# Editing a minibinder against a human CUB domain

Our starting design was a 70-residue minibinder that laid two helices across strands and loops of its target, a CUB domain of human CUB and sushi domain-containing protein 1.

Target sequence: CGGTLRGTSSSISSPHFPSEYENNADCTWTILAEPGDTIALVFTDFQLEEGYDFLEISGTEAPSIWLTGMNLPSPVISSKNWLRLHFTSDSNHRRKGFNAQFQVK

Starting design: QPLKGFSFDFKNGELILKGDADEDKAYRFFKRILPKSPEERKSAAAQILGYEGDLDADAIKKFVEDYEAQ

In silico complex, binder last:
């Protein structure tokens, strides 16, 4: 799971979405745009086991955004020409996961 | 949105879990943030736990290592 995503738009999902993600997942996606571009990321679904499973998003102006739990996150806007999503799951807690779409601006 | 998970404090150079804290949940979080910079660790703790205090990196490291040794 994971990889570098190039292009103007696409979607990113946890493994097996909309089925439950696997235990012990460790996935990294990098959205890479042209210098000077930015990226908007919008979640359409988000269901991670609160406090055990995390999605970290880097590439914003502030320190990384850390997400967990069952609430749909607000849209994320990069301050760089890249965003990195780092998803980890523990050994025994699984949920539906997440689905997000990005658009290069 | 604060995560409701565990309470802790730093005492005598050690990380001490308080109340009904889930030790495995604490381990997973602290292990995940331990390799981050001090600024990133502080931000993660604020976002996930609502914790605004100083973080003792040496105490966190000891907690993680002790948990893994059992």
């Amino acid at each position: 799971c994971g990889g570098t995503l190039r292009g103007t738009s696409s979607s990113i999902s946890s493994p097996h979405f909309p089925s439950e993600y696997e235990n012990n997942a460790d996935c990294t996606w990098t959205i890479l745009a042209e210098p000077g571009d930015t990226i908007a990321l919008v979640f359409t679904d988000f269901q991670l086991e609160e406090g055990y499973d995390f999605l970290e998003i880097s590439g914003t102006e502030a320190p990384s955004i850390w997400l967990t739990g069952m609430n749909l996150p607000s849209p994320v806007i990069s301050s760089k020409n890249w965003l990195r999503l780092h998803f980890t799951s523990d050994s025994n807690h699984r949920r539906k996961g997440f689905n997000a779409q990005f658009q290069v601006k | 949105q604060p995560l409701k998970g565990f309470s802790f404090d730093f005492k005598n150079g050690e990380l001490i879990l308080k109340g009904d804290a889930d030790e495995d949940k604490a381990y997973r979080f602290f292990k995940r943030i331990l390799p981050k910079s001090p600024e990133e660790r502080k931000s993660a703790a604020a976002q996930i736990l609502g914790y605004e205090g100083d973080l003792d990196a040496d105490a966190i490291k000891k907690f993680v290592e002790d948990y893994e040794a059992q």

All structures and binding changes here were computed, and none was confirmed by measurement.

The binder's F29, I33, A44 and I48 covered an aromatic patch formed by the target's F54 and W66. On one side, binder D22 and K25 met the target loop from E50 to Y52. On the other, binder E40, S43 and Q47 followed the target from P63 to W66, while binder R32 and K36 formed salt bridges with target E56.

Each variant was made by editing the best binder so far, which we will call the parent sequence.

## 1. K36N

Against the target, the K36N variant was predicted to perform on par with the parent sequence. This loop lysine had paired with target E56 and rested on W66. Asparagine kept only a hydrogen bond to E56, suggesting that the salt bridge was dispensable. The edit was not kept.

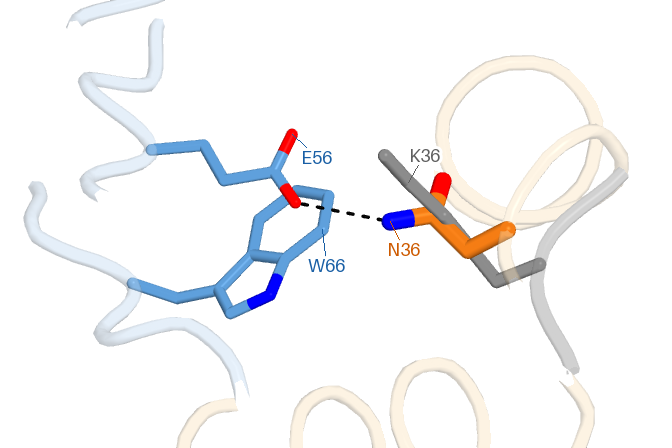
K36N beside target E56 and W66, with the old side chain gray, the new one orange and target residues blue. These views use one predicted model apiece and draw its polar contacts as dashes; the discussion ignores those that don't recur across predictions.

## 2. R32M+K36Y

R32M+K36Y was a predicted regression from the parent sequence and was dropped. The edits removed both salt-bridge partners of target E56, along with the helix 1 arginine's hydrogen bonds to target H86 and T88. The complex could not be modelled reliably, so the new contacts were unknown, and neither edit could be blamed alone.

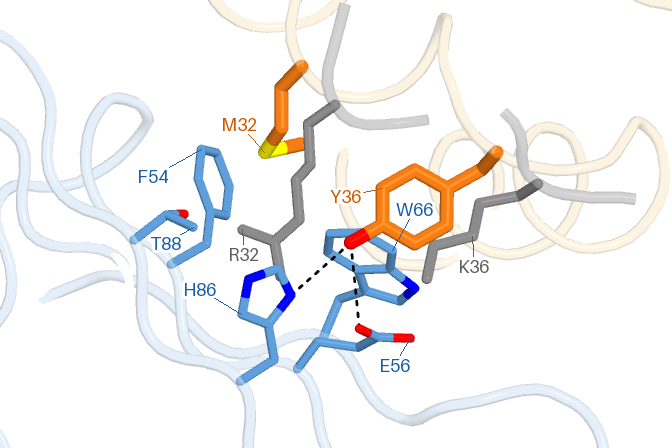
R32M+K36Y with target F54, E56, W66, H86 and T88.

## 3. Q47S

The Q47S variant, modelled with the target, was seemingly a weaker binder and was set aside. From helix 2, glutamine had hydrogen-bonded to the backbone of target S64 and W66. Serine was probably too short to span that gap, though no trustworthy structure emerged to show it.

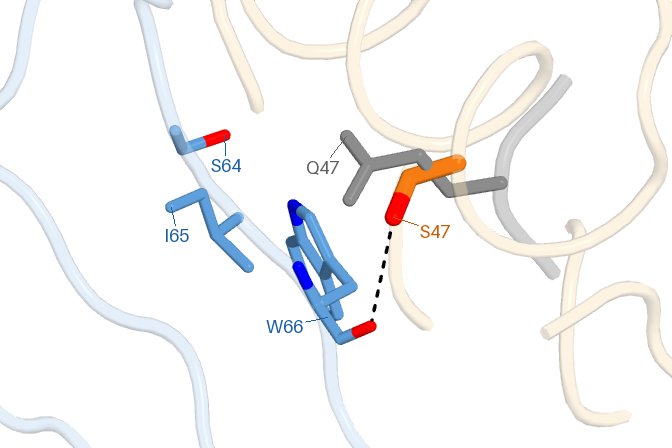
Q47S with target S64, I65 and W66.

## 4. E40D

The E40D variant was predicted to perform worse than the parent sequence, which stayed in place. The helix 2 glutamate had lain against target P63 and hydrogen-bonded to S64. Aspartate, one carbon shorter, lost those contacts yet remained near the negative target E56, apparently keeping the repulsion without the compensation. New contacts from binder R28 and S43 did not make up the difference.

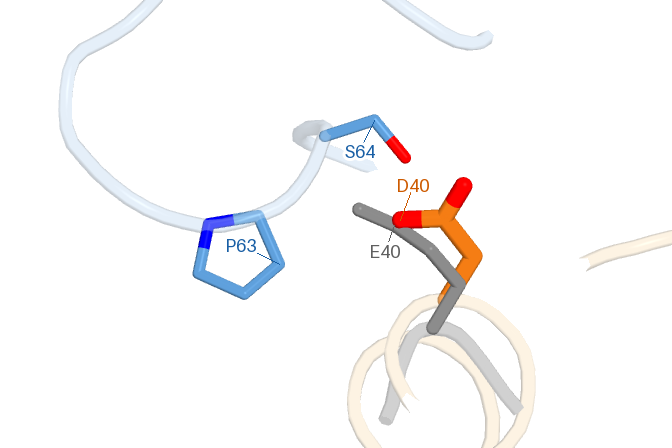
E40D with target P63 and S64.

## 5. R28I

R28I was a computed improvement on the parent sequence. Arginine in helix 1 had only grazed target D90 and S91, whereas isoleucine settled against Y52 and D90. A compact, branched hydrocarbon plausibly suited the tyrosine ring better than a long, flexible, charged chain. This variant became the parent sequence.

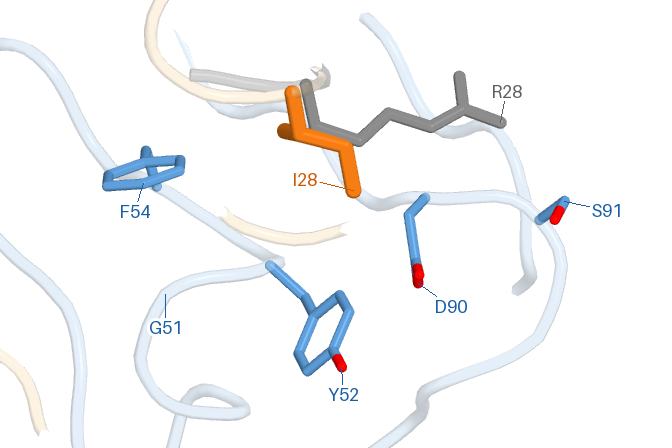
R28I with target G51, Y52, F54, D90 and S91.

## 6. R32L+A57V

Modelled in the complex, R32L+A57V seemed a slightly stronger binder. Leucine gave up arginine's polar bonds to target E56 and T88 and lay against F54 and W66, while binder F29 also reached W66. Better cover of the aromatic patch may have offset the lost bonds. Binder position 57, in helix 3, made no lasting contact either way, but its effect was not separated out. Both edits were carried forward.

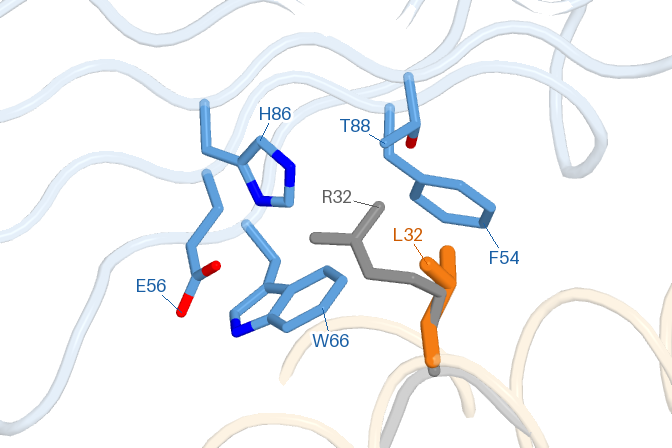
R32L with target F54, E56, W66, H86 and T88.

## 7. P2L

Against the target, P2L was predicted to match the parent sequence. Proline near the binder's N-terminus had made no stable contact, and leucine merely brushed target E50. Binder Q1 gained contacts with target T68, while binder L3, I28 and Q47 each lost some packing, perhaps an even trade. The edit was left behind.

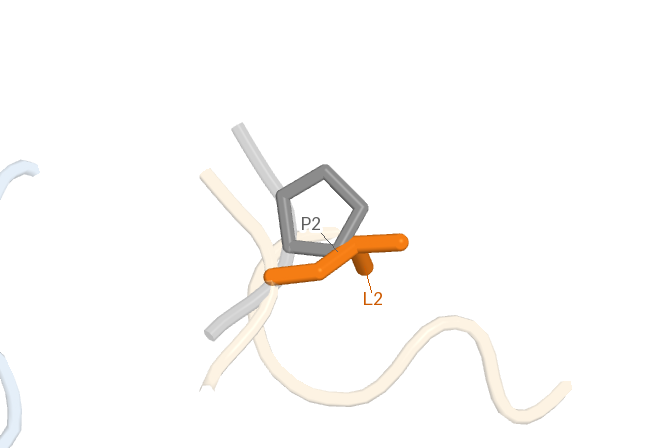
P2L, with no target residue near enough to draw.

## 8. L32R+I33L

L32R+I33L brought no predicted change from the parent sequence and was not adopted. The restored arginine regained its bonds to target E56 and T88, but next door in helix 1, leucine lost isoleucine's contact with target W66. Gains and losses may have cancelled, or both may have been small.

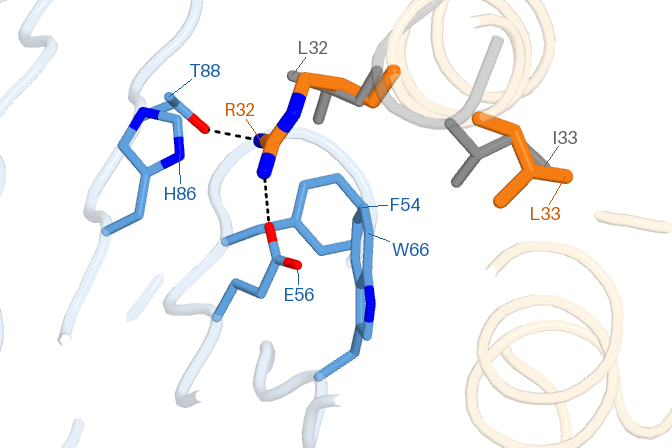
L32R+I33L with target F54, E56, W66, H86 and T88.

## 9. A46S

The A46S variant, modelled with the target, seemed no different as a binder. Neither alanine nor serine at this helix 2 position engaged the target steadily, so the added hydroxyl had no evident partner there. The parent sequence stood.

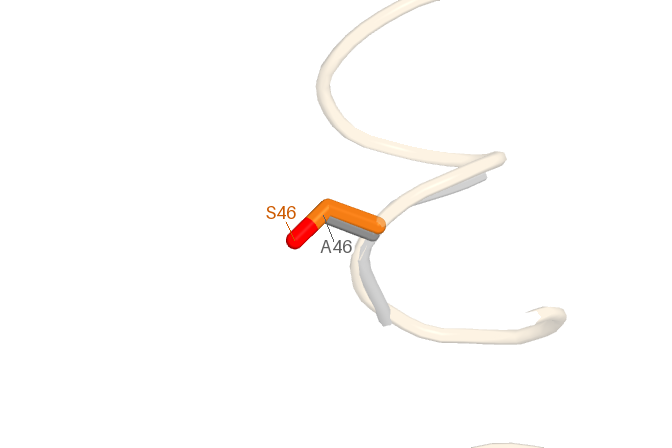
A46S, with no target residue within drawing range.

## 10. E23K+A46S

E23K+A46S was a slight predicted improvement on the parent sequence, and both edits were kept. Since A46S alone had made no difference, the comparison pointed to the charge reversal in helix 1, alone or together with the serine. Neither position held a target contact before or after, so contacts did not explain the gain. Longer-range attraction to the target's acidic residues was one possibility.

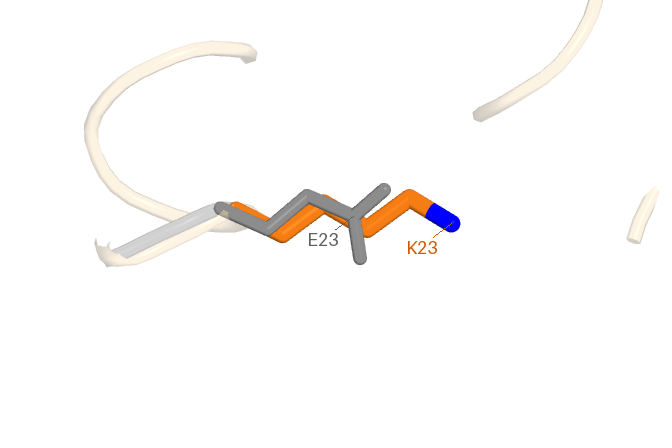
E23K, with no target residue close enough to show.

## 11. K25F

Against the target, K25F was predicted to perform far worse than the parent sequence and was discarded. The helix 1 lysine had run along target G51 and Y52 and hydrogen-bonded to the E50 backbone. Phenylalanine could not donate that bond, and its ring may have fitted the loop poorly, but its placement remained uncertain.

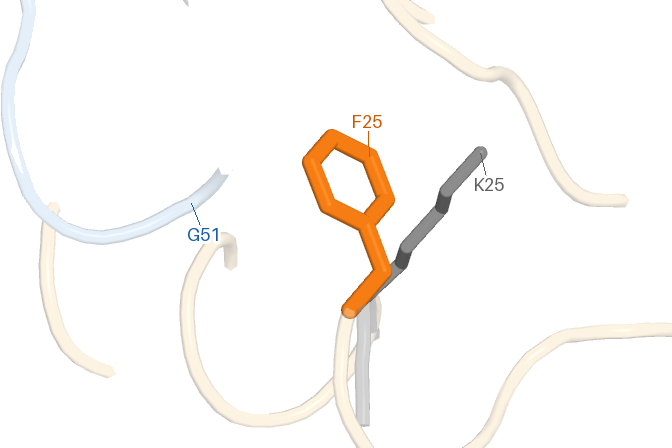
K25F near target G51, with the old binder laid onto the new pose.

## 12. E40Y+A44Y

E40Y+A44Y was a large computed regression and was not kept. In helix 2, glutamate had bonded to target S64, and the small alanine had sat against W66. Two bulky rings may have crowded this close approach, although the model gave no dependable arrangement and the edits were not tested apart.

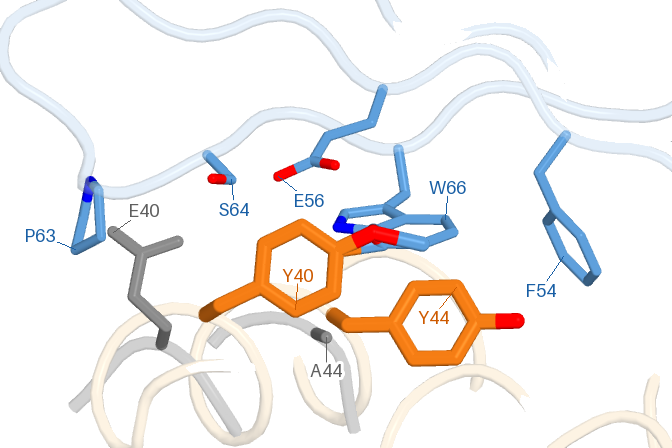
E40Y+A44Y with target F54, E56, P63, S64 and W66.

## 13. L3S+L32H

Modelled in the complex, L3S+L32H seemed a far weaker binder, and the parent sequence stayed. Serine in the N-terminal loop lost leucine's packing against target E50 and G51. Histidine still met target F54 and W66 and hydrogen-bonded to T88, but its binder neighbours I28, F29 and I33 each lost a contact. Either edit toward polarity, or both, could have loosened the interface.

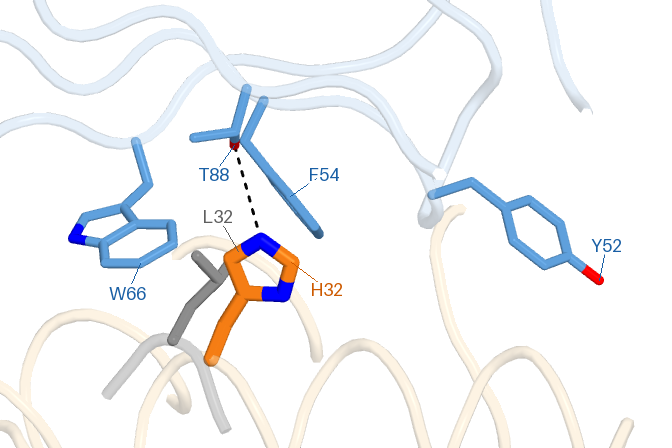
L32H with target Y52, F54, W66 and T88.

## 14. S7P+I28R

S7P+I28R was predicted to perform worse than the parent sequence and was dropped. Arginine added hydrogen bonds to target Y52, T88 and S89 but lost isoleucine's contact with F54, and binder K25 lost its bond to target E50. This fitted the earlier preference for isoleucine, though the loop proline, without contacting the target, could also have strained the binder.

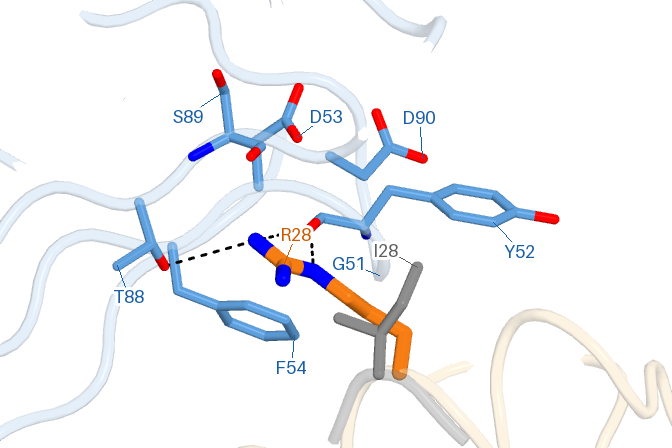
I28R amid target residues including Y52, F54, T88, S89 and D90.

## 15. I28R+E40D

I28R+E40D was a large predicted regression from the parent sequence and was also dropped. Arginine again gave up target F54, aspartate again lost target P63 and S64, and binder K25 lost its hold on target E50 and G51. Each residue had been disfavored in a single-edit comparison, so their costs probably accumulated across the two helices.

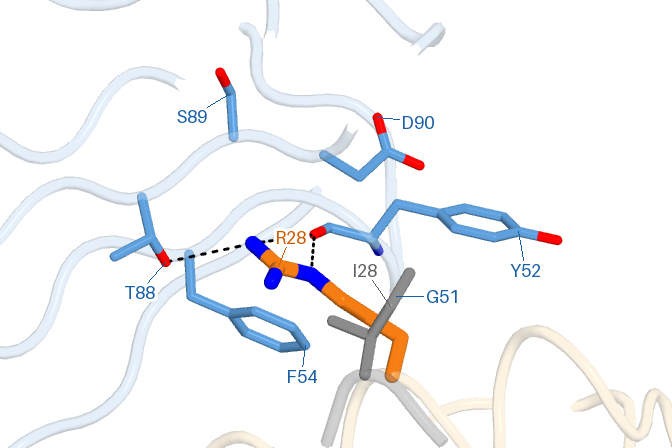
I28R with target G51, Y52, F54, T88, S89 and D90.

## What this target wants from a binder

The best design came from variant 10 and carried E23K+I28, L32, S46 and V57 as its new residues, that is, the edits E23K+R28I+R32L+A46S+A57V. It was predicted to bind far better than the starting design, with moderate confidence in the modelled interface.

Final design: QPLKGFSFDFKNGELILKGDADKDKAYIFFKLILPKSPEERKSAASQILGYEGDLDVDAIKKFVEDYEAQ

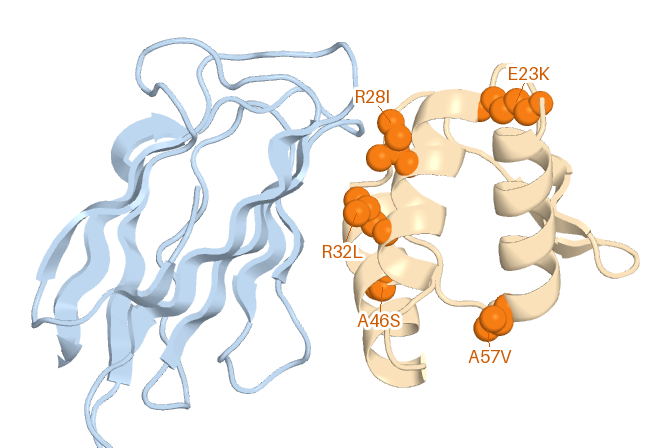
The final complex, with the target pale blue, the binder pale orange and side chains that differ from the start as orange spheres.

The predictions favored a nonpolar cover over the target's Y52, F54 and W66, supplied by binder I28, F29, L32, I33, A44 and I48. Isoleucine at 28 had the clearest support, while the case for leucine over arginine at 32 was slight at most.

Around that core, they favored long polar side chains able to reach the target's backbone: binder K25 to target E50, binder E40 to target S64, and binder Q47 to target S64 and W66. Either salt bridge to target E56 appeared expendable, although the variant lacking both fared worse.

The predictions argued against shortening binder positions 40 or 47, placing phenylalanine at 25, or returning arginine to 28. On the evidence of paired edits only, they also disfavored bulky rings at 40 and 44, and serine at 3 with histidine at 32.